Design review of an antibody Fv against a DUF1905 domain-containing protein

The target was a DUF1905 domain-containing protein from Pseudomonadota: MTHPAPEHWAIDAGDADVALLDVPPAEARARRFEIDVRFVVRCPDRLAEAWHALTVELDGKRHWQRRIPTSNPGQTDSLDYHCRVEVPAGAPLRIRALAQAHGARRLQLRIDAEEA

The starting Fv, numbered sequentially along each chain, was: VH: EVQLVESGGGLVQPGGSLRLSCAASGFTFSNHQMNWVRQAPGKGLEWVGEIKNKAWLGTTHYAESVKGRFTISRDDSKNSLYLQMNSLKTEDTAVYYCARDLYDFGDFDNDEFGFDPWGQGTTVTVSS VL: DIVMTQTPLSLSVTPGQPASISCKSSQSLLKYEDHYSLNWVLQKPGQSPQRLIYEASNRASGVPDRFSGSGSGTDFTLKISRVEAEDVGVYYCMQDYRLTTFGQGTKLEIK

Predicted structure:
Amino acid sequence: MTHPAPEHWAIDAGDADVALLDVPPAEARARRFEIDVRFVVRCPDRLAEAWHALTVELDGKRHWQRRIPTSNPGQTDSLDYHCRVEVPAGAPLRIRALAQAHGARRLQLRIDAEEA
Amino acid sequence: EVQLVESGGGLVQPGGSLRLSCAASGFTFSNHQMNWVRQAPGKGLEWVGEIKNKAWLGTTHYAESVKGRFTISRDDSKNSLYLQMNSLKTEDTAVYYCARDLYDFGDFDNDEFGFDPWGQGTTVTVSS
Amino acid sequence: DIVMTQTPLSLSVTPGQPASISCKSSQSLLKYEDHYSLNWVLQKPGQSPQRLIYEASNRASGVPDRFSGSGSGTDFTLKISRVEAEDVGVYYCMQDYRLTTFGQGTKLEIK
Repeated sequence: MTHPAPEHWAIDAGDADVALLDVPPAEARARRFEIDVRFVVRCPDRLAEAWHALTVELDGKRHWQRRIPTSNPGQTDSLDYHCRVEVPAGAPLRIRALAQAHGARRLQLRIDAEEA
Repeated sequence: EVQLVESGGGLVQPGGSLRLSCAASGFTFSNHQMNWVRQAPGKGLEWVGEIKNKAWLGTTHYAESVKGRFTISRDDSKNSLYLQMNSLKTEDTAVYYCARDLYDFGDFDNDEFGFDPWGQGTTVTVSS
Repeated sequence: DIVMTQTPLSLSVTPGQPASISCKSSQSLLKYEDHYSLNWVLQKPGQSPQRLIYEASNRASGVPDRFSGSGSGTDFTLKISRVEAEDVGVYYCMQDYRLTTFGQGTKLEIK
């Protein structure tokens, strides 16, 4: 007899502007996930009204968003989001991240969902 | 002007079927999740189900009371939302509303949430 | 399956007097910081429901400032500072944190 191992779900969408992570249902148990979303941009050598933004949705509902001026000329900058979500037995969880940049170049968009 | 108009309600016998329509205008329909909500006579509001926008591949979710009997679909080219109701029961008698979820996938500056607008409703009566 | 519980279910108020409606959720509706997936909806007699308050405390366009929403976590309140005759109807709290569920409704009447 084995206990279920804690789940870890992840997607690395590279420089894409959308990442979608599907966590399928667990019929026999409720689950709690720690969700981490990371968006990284390459900053231009000269910052002229550069910005980047990250939106996180859970099951199609806008859960969080933020838009900030891009800094660190010639290097990278990021937006990170963390939340905790409880998922009832038999329920799925779909996590979507949307990354936007202006005057900076998208480098990485990654979602992690780790069962606590 | 943003508008939702339901149609297709009527009288149907138990075990019968009925298809409701909701015509949308005045907004980018394909960017929005849509909902069906019903209200039995003299009762409160009961969520029936939802259909996600195309970014979520049009995924549907249903209240347990209708799961397996009702099917929500949409046709973005016609700005239309549908509710196919099968195996109808007397407890399905209600006014059926469609409602737009205000969250607009294509507008990151939008800070508004909730259901707006609601349609005027269409009445379904399930009776022998 | 987030359960929304409203109290009272019925409220009779003299015009000009305040009214208060409580809504409790079976789990936290916190999205982030001070943002909650809690809405208030009004259905006036013979009319379709209409949006009143979103994100617990923001009035929808056209809603008079005598309406205010507050609360956090699992406990939310709608207040009307001075009830007017046009305020009669049924008030529902509605969560859209995961799927959508409504409270039972609170019927507001004028004495």

All structures and changes in binding were computed predictions, and none was measured in the lab.

Round 1 set VH p.Asp101Glu and VH p.Phe108Trp against the template, the best design so far, and predicted binding was about a tie. VH Glu101 lost the aspartate's salt bridge to target Lys61. VH Trp108 gave up a backbone hydrogen bond to target Gln65 but reached target Ala53, Leu54 and Leu98, so hydrophobic packing may have offset the polar losses. The starting design remained the template.

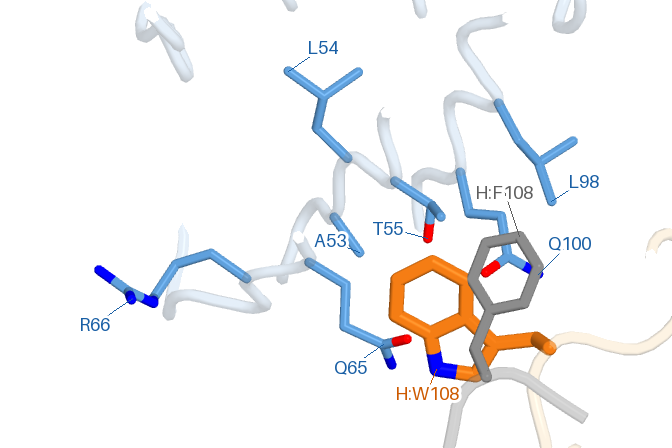
VH p.Phe108Trp near target Ala53, Gln65 and Leu98, with the old side chain gray, the new one orange and target residues blue. Dashes in these pictures mark polar contacts in a single prediction; the text follows the consensus of the predictions, so the two can differ.

In round 2, the predicted effect of VH p.Phe108Met and VL p.Glu33Tyr on binding was negative. The edits removed the ring lying against target Gln100 and the charge paired with target Arg66. Either loss could have mattered, but the variant could not be placed reliably on the target.

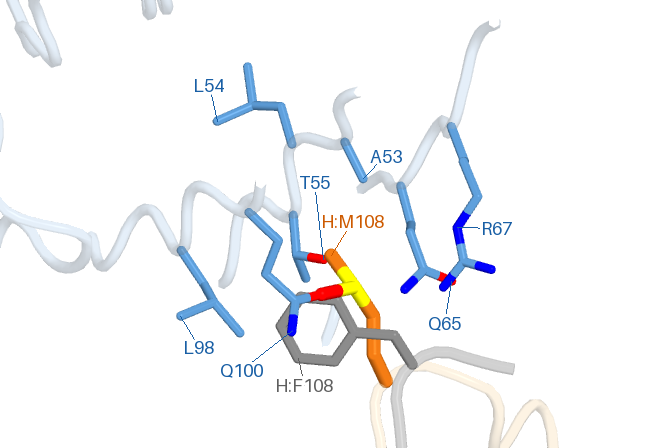
VH p.Phe108Met near target Ala53, Gln65 and Gln100.

In round 3, the binder bearing VH p.Tyr103Arg and VH p.Phe113Tyr was predicted to underperform the template. VH Tyr103 had hydrogen-bonded to target Glu57, and both original rings had rested against target Arg62. An arginine beside Arg62 might have been repelled, though the model gave no dependable arrangement to inspect.

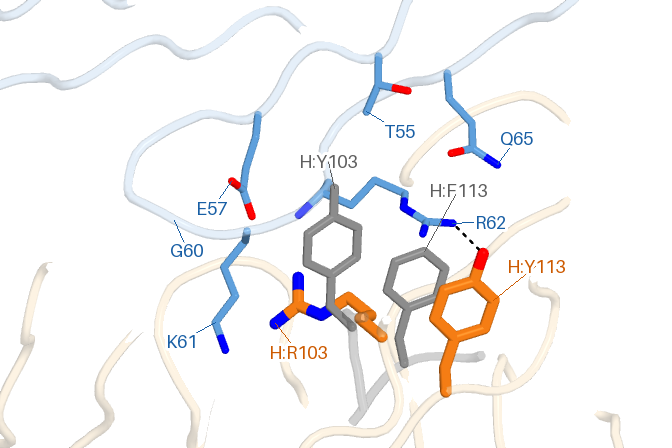
VH p.Tyr103Arg and VH p.Phe113Tyr near target Glu57 and Arg62.

Compared with the template, the round 4 binder carrying VH p.Gln33Trp and VH p.Phe105Tyr showed a large loss of predicted affinity. VH Gln33 had grazed the target loop from Asp59 to Lys61, and VH Phe105 had lain against target Arg96. A bulky indole may have crowded that loop, but the new complex was too uncertain to tell.

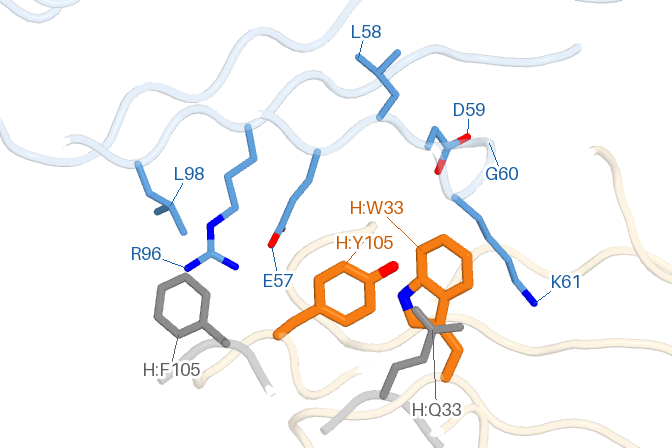
VH p.Gln33Trp and VH p.Phe105Tyr near target Asp59, Gly60, Lys61 and Arg96.

Round 5 matched VL p.Lys31Asp and VL p.Tyr32Phe against the template, and the predicted advantage went to the template by a wide margin. Both original residues had contacted target His63, with the tyrosine also reaching target Trp64. The variant had no trustworthy placement, and the charge reversal could not be separated from the missing hydroxyl.

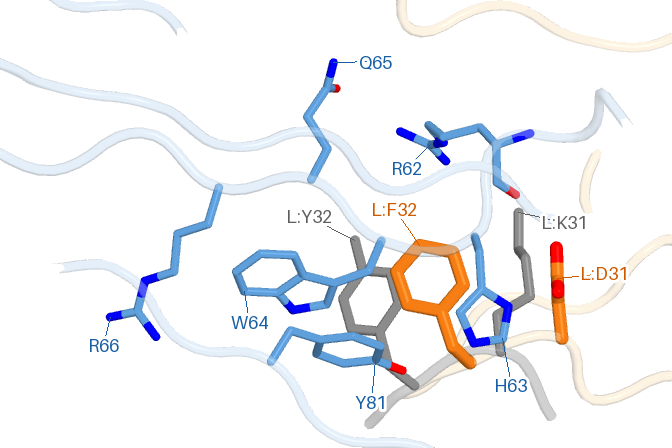
VL p.Lys31Asp and VL p.Tyr32Phe near target Arg62, His63 and Trp64.

In round 6, VH p.Tyr103Phe and VL p.Arg98Gly had a negative effect on computed binding. Phenylalanine lacked the hydroxyl for bonding to target Glu57. VL Arg98 had only brushed the target, but glycine could have loosened its loop. With the binding geometry unsettled, both explanations stayed open.

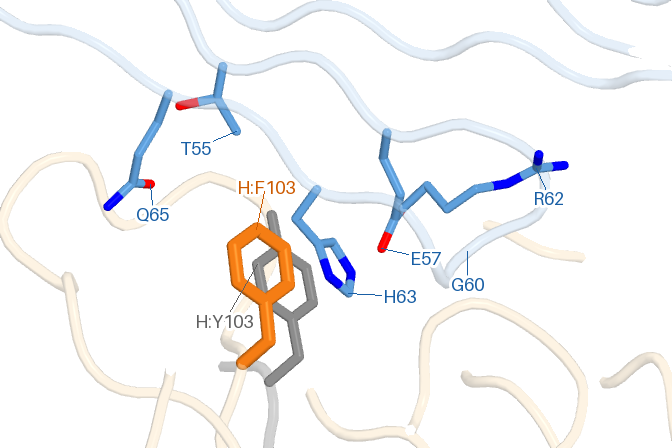
VH p.Tyr103Phe near target Glu57 and Arg62.

In round 7, the binder bearing VH p.Phe105Gln and VL p.Arg98Tyr was predicted to perform much like the template. VH Gln105 exchanged packing against target Arg96 for a hydrogen bond to target Glu57, and VL Tyr98 settled against target Pro88. Neighboring VL contacts with target Lys61 and His63 disappeared, perhaps cancelling any benefit. Neither edit was kept.

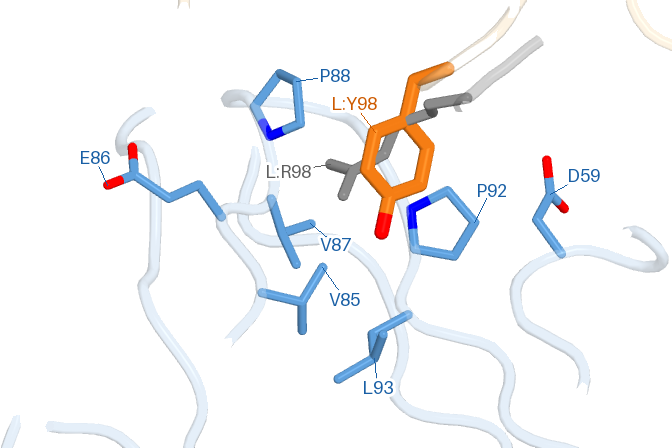
VL p.Arg98Tyr near target Asp59, Glu86 and Pro88.

Relative to the template, the round 8 binder carrying VH p.Trp56Asn and VH p.Asp101Glu showed a large gain in predicted affinity. VH Trp56 had covered a broad patch including target Leu20, Glu57, Arg94 and Arg96. Asparagine shed that packing but kept a hydrogen bond to target Glu57 and a backbone hydrogen bond to target Arg94. VH Glu101 again lost the bridge to target Lys61, and the Fv shifted, bringing VH Phe108 against target Arg66. A small polar residue may have suited the charged patch better, a reading supported by the tie in round 1, although neither edit was tested alone. Both entered the template.

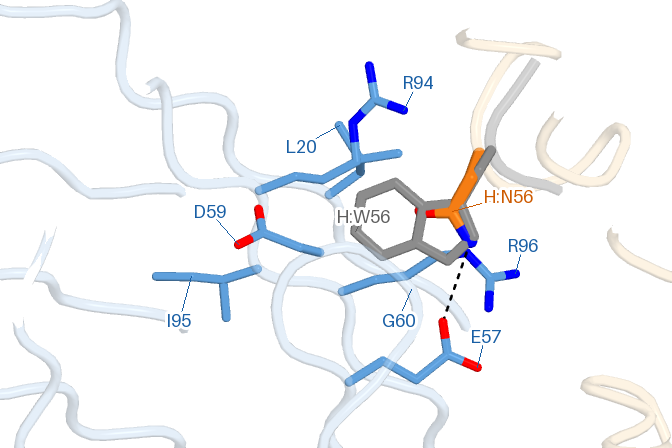
VH p.Trp56Asn near target Glu57, Arg94 and Arg96.

Round 9 set VH p.Phe108Trp and VH p.Asn110Asp against the new template, which held the advantage in predicted binding. VH Trp108 lost the phenylalanine's contacts with target Arg66 and Arg67 and its backbone hydrogen bond to target Gln65. VH position 110 was peripheral before and after, suggesting that the larger ring's fit along this strand was the likelier problem.

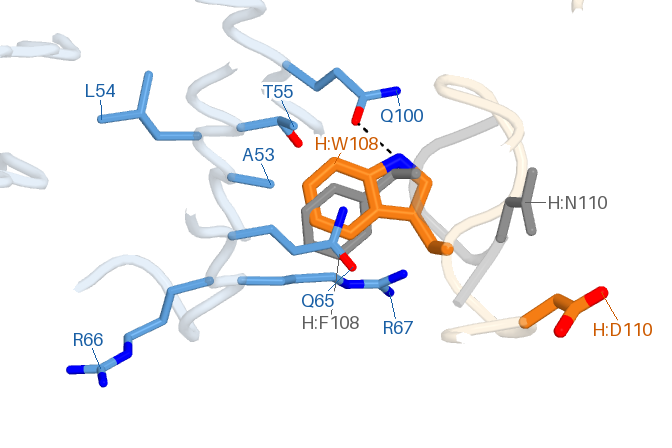
VH p.Phe108Trp and VH p.Asn110Asp near target Gln65, Arg66 and Arg67.

In round 10, the modelled effect of VH p.Leu57Tyr and VH p.Phe105Lys on binding was strongly negative. VH Tyr57 stayed against target Arg94 and added target Leu20. VH Phe105 had spanned target Glu57, Arg96 and Leu98, whereas lysine retained only Leu98. Since glutamine had been tolerated in round 7, positive charge near target Arg96 may have mattered more than the lost ring.

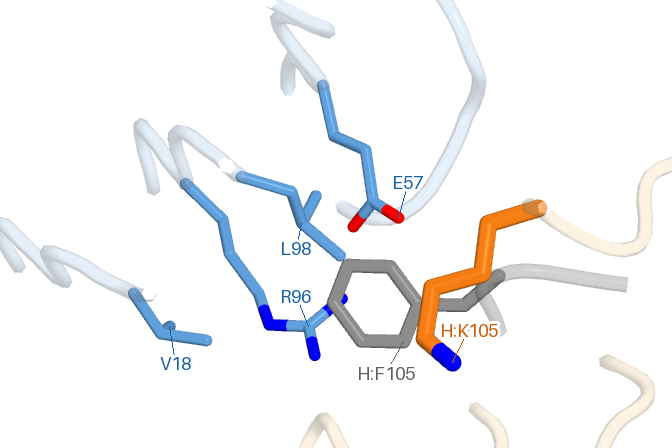
VH p.Phe105Lys near target Glu57, Arg96 and Leu98.

In round 11, the binder bearing VH p.Phe108Tyr and VL p.Lys31Asp fell short of the template in predicted binding. The Fv moved, and VH Tyr108 made only glancing contact where phenylalanine had packed against target Ala53 and Gln65 through Arg67. VL Asp31 largely lost the lysine's hold on target Arg62 and His63. Either edit could have prompted the movement.

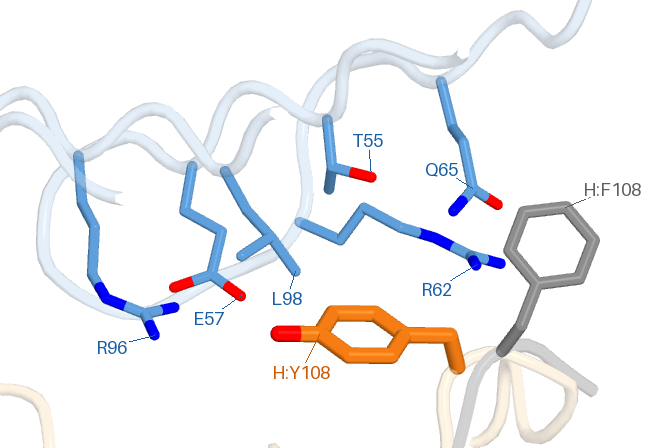
VH p.Phe108Tyr near target Thr55, Gln65 and Leu98, with the old binder laid onto the new pose.

Compared with the template, the round 12 binder carrying VH p.Phe113Tyr and VL p.Leu38Met gained predicted affinity. VH Tyr113 lay against target His63 just as phenylalanine had, and VL position 38 made no lasting target contact in either form. A salt bridge appeared between VL Arg98 and target Asp59, but the edited residues' own contacts did not explain the gain. Both edits were carried forward.

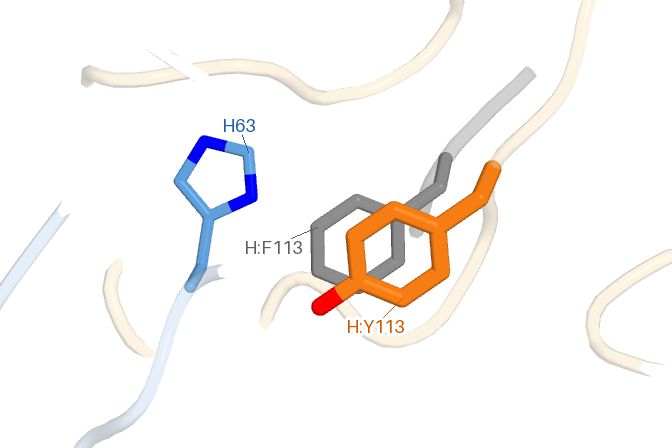
VH p.Phe113Tyr beside target His63.

Round 13 matched VH p.Tyr103His and VH p.Asp109Arg against the template, and predicted binding heavily favored the template. VH Tyr103 had bonded to target Glu57 and touched target His63, while VH Asp109 had only skimmed target Gln65. Histidine may have been too short, or arginine unwelcome near the target's basic residues, but no reliable complex emerged to show which.

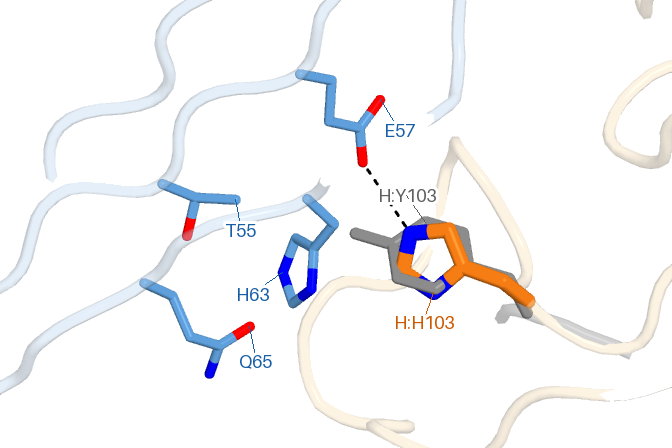
VH p.Tyr103His near target Glu57 and His63.

In round 14, VH p.Lys52Ala and VH p.Tyr113Trp had a strongly negative effect on predicted binding. Alanine removed the lysine's hydrogen bond to the backbone of target Asp59. VH Trp113 kept target His63 and added target Lys61, yet hydrogen bonds elsewhere to target Arg62, Gln65 and Glu86 vanished. The extra packing apparently could not replace these polar links.

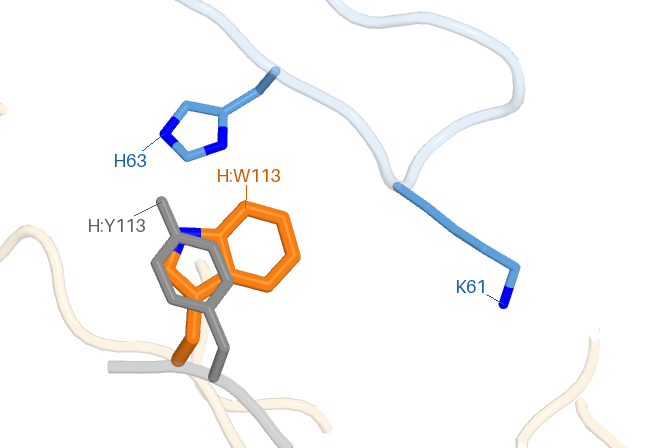
VH p.Tyr113Trp beside target Lys61 and His63.

In round 15, the binder bearing VH p.Gln33Asn and VL p.His35Ile was predicted to outperform the template. Where glutamine had made only faint contact, the shorter VH Asn33 hydrogen-bonded to the backbone of target Gly60. The Fv shifted, and VH Ala55 and Asn56 formed new hydrogen bonds to target Arg94, although VH Glu50 lost a salt bridge to target Lys61. The shorter amide plausibly fitted the loop better, but VL position 35, without steady target contact before or after, could have acted indirectly. Both edits joined the template.

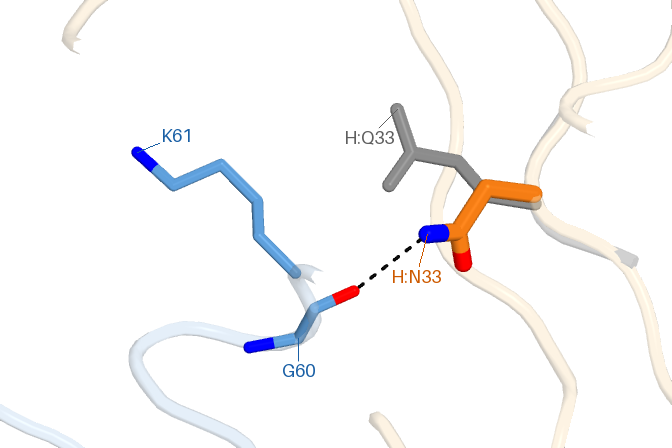
VH p.Gln33Asn beside target Gly60 and Lys61.

Relative to that template, the round 16 binder carrying VH p.Gly106Leu and VH p.Phe108Asn showed a steep loss of computed affinity. VH Leu106 lost the glycine's backbone hydrogen bond to target Gln100, and VH Asn108 abandoned the packing against target Ala53 and Gln65 through Arg67. The loop may have needed glycine's flexibility, the ring's broad face, or both.

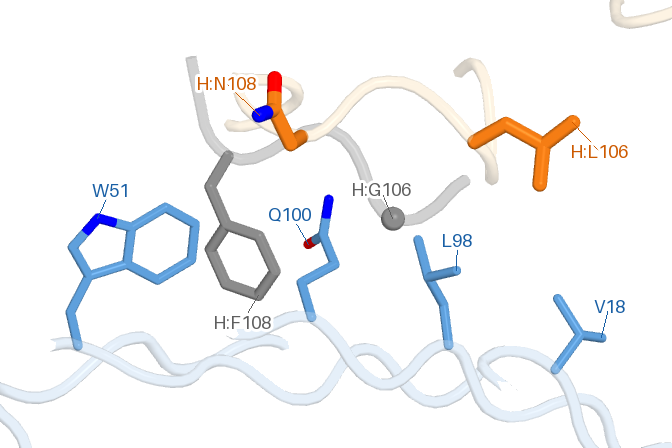
VH p.Gly106Leu and VH p.Phe108Asn near target Trp51, Leu98 and Gln100, with the old binder laid onto the new pose.

Round 17 set VH p.Asp111Tyr and VH p.Glu112Gln against the template, which kept a large advantage in predicted binding. VH Asp111 had formed a salt bridge with target Arg62 and a hydrogen bond to target Gln65; tyrosine instead bonded to target Thr55 and leaned on Gln65. VH Gln112 lost the glutamate's slight contact with target Arg62. Removing two negative charges beside that arginine probably outweighed the new contacts.

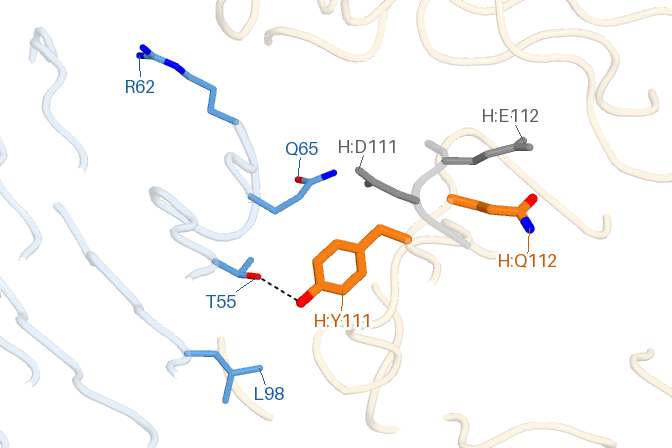
VH p.Asp111Tyr and VH p.Glu112Gln near target Thr55, Arg62 and Gln65.

The best design was the round 15 template, predicted to bind far better than the start. It carried VH p.Gln33Asn, p.Trp56Asn, p.Asp101Glu and p.Phe113Tyr, with VL p.His35Ile and p.Leu38Met: VH: EVQLVESGGGLVQPGGSLRLSCAASGFTFSNHNMNWVRQAPGKGLEWVGEIKNKANLGTTHYAESVKGRFTISRDDSKNSLYLQMNSLKTEDTAVYYCARELYDFGDFDNDEYGFDPWGQGTTVTVSS VL: DIVMTQTPLSLSVTPGQPASISCKSSQSLLKYEDIYSMNWVLQKPGQSPQRLIYEASNRASGVPDRFSGSGSGTDFTLKISRVEAEDVGVYYCMQDYRLTTFGQGTKLEIK

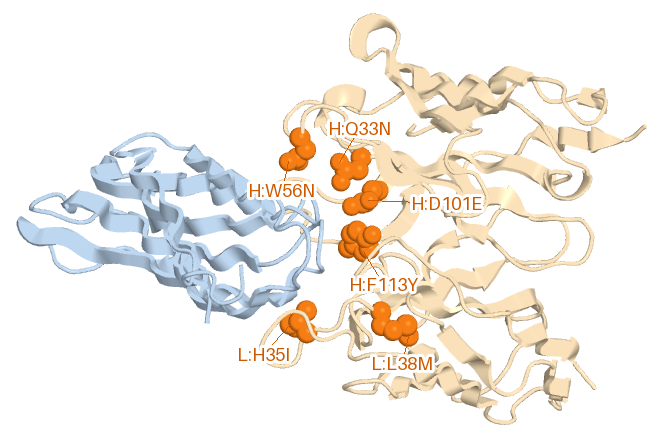
The final complex, with the target pale blue, the binder pale orange and side chains differing from the start as orange spheres.

Overall, the predictions favored a binder that met the target's Asp59 to His63 loop with hydrogen bonds and laid aromatic rings on the adjoining strands. Because edits came in pairs, preferences at single positions remained inferences. Small amides suited VH position 33, facing target Gly60, and VH position 56, facing target Glu57 and Arg94. VH Lys52 supplied a long donor to the backbone of target Asp59, while the acidic VH Asp111 and VL Glu55 paired with target Arg62.

Among the rings, the predictions favored VH Tyr103 bonded to target Glu57, VH Phe105 over target Arg96 and Leu98, and VH Phe108 along target Gln65 through Arg67, with VH Gly106 bringing the backbone close to target Gln100. VH Tyr113 covered target Arg62, and VL Lys31 and Tyr32 covered target His63. Changes to avoid, as they appeared in variants with weaker predicted binding, were replacing VH Tyr103, adding bulk at VH positions 33 or 106, placing positive charge at VH positions 105 or 109, putting aspartate at VL position 31, and removing the charges of VH Lys52 or Asp111. No variant that replaced VH Phe108 was predicted to improve on its template.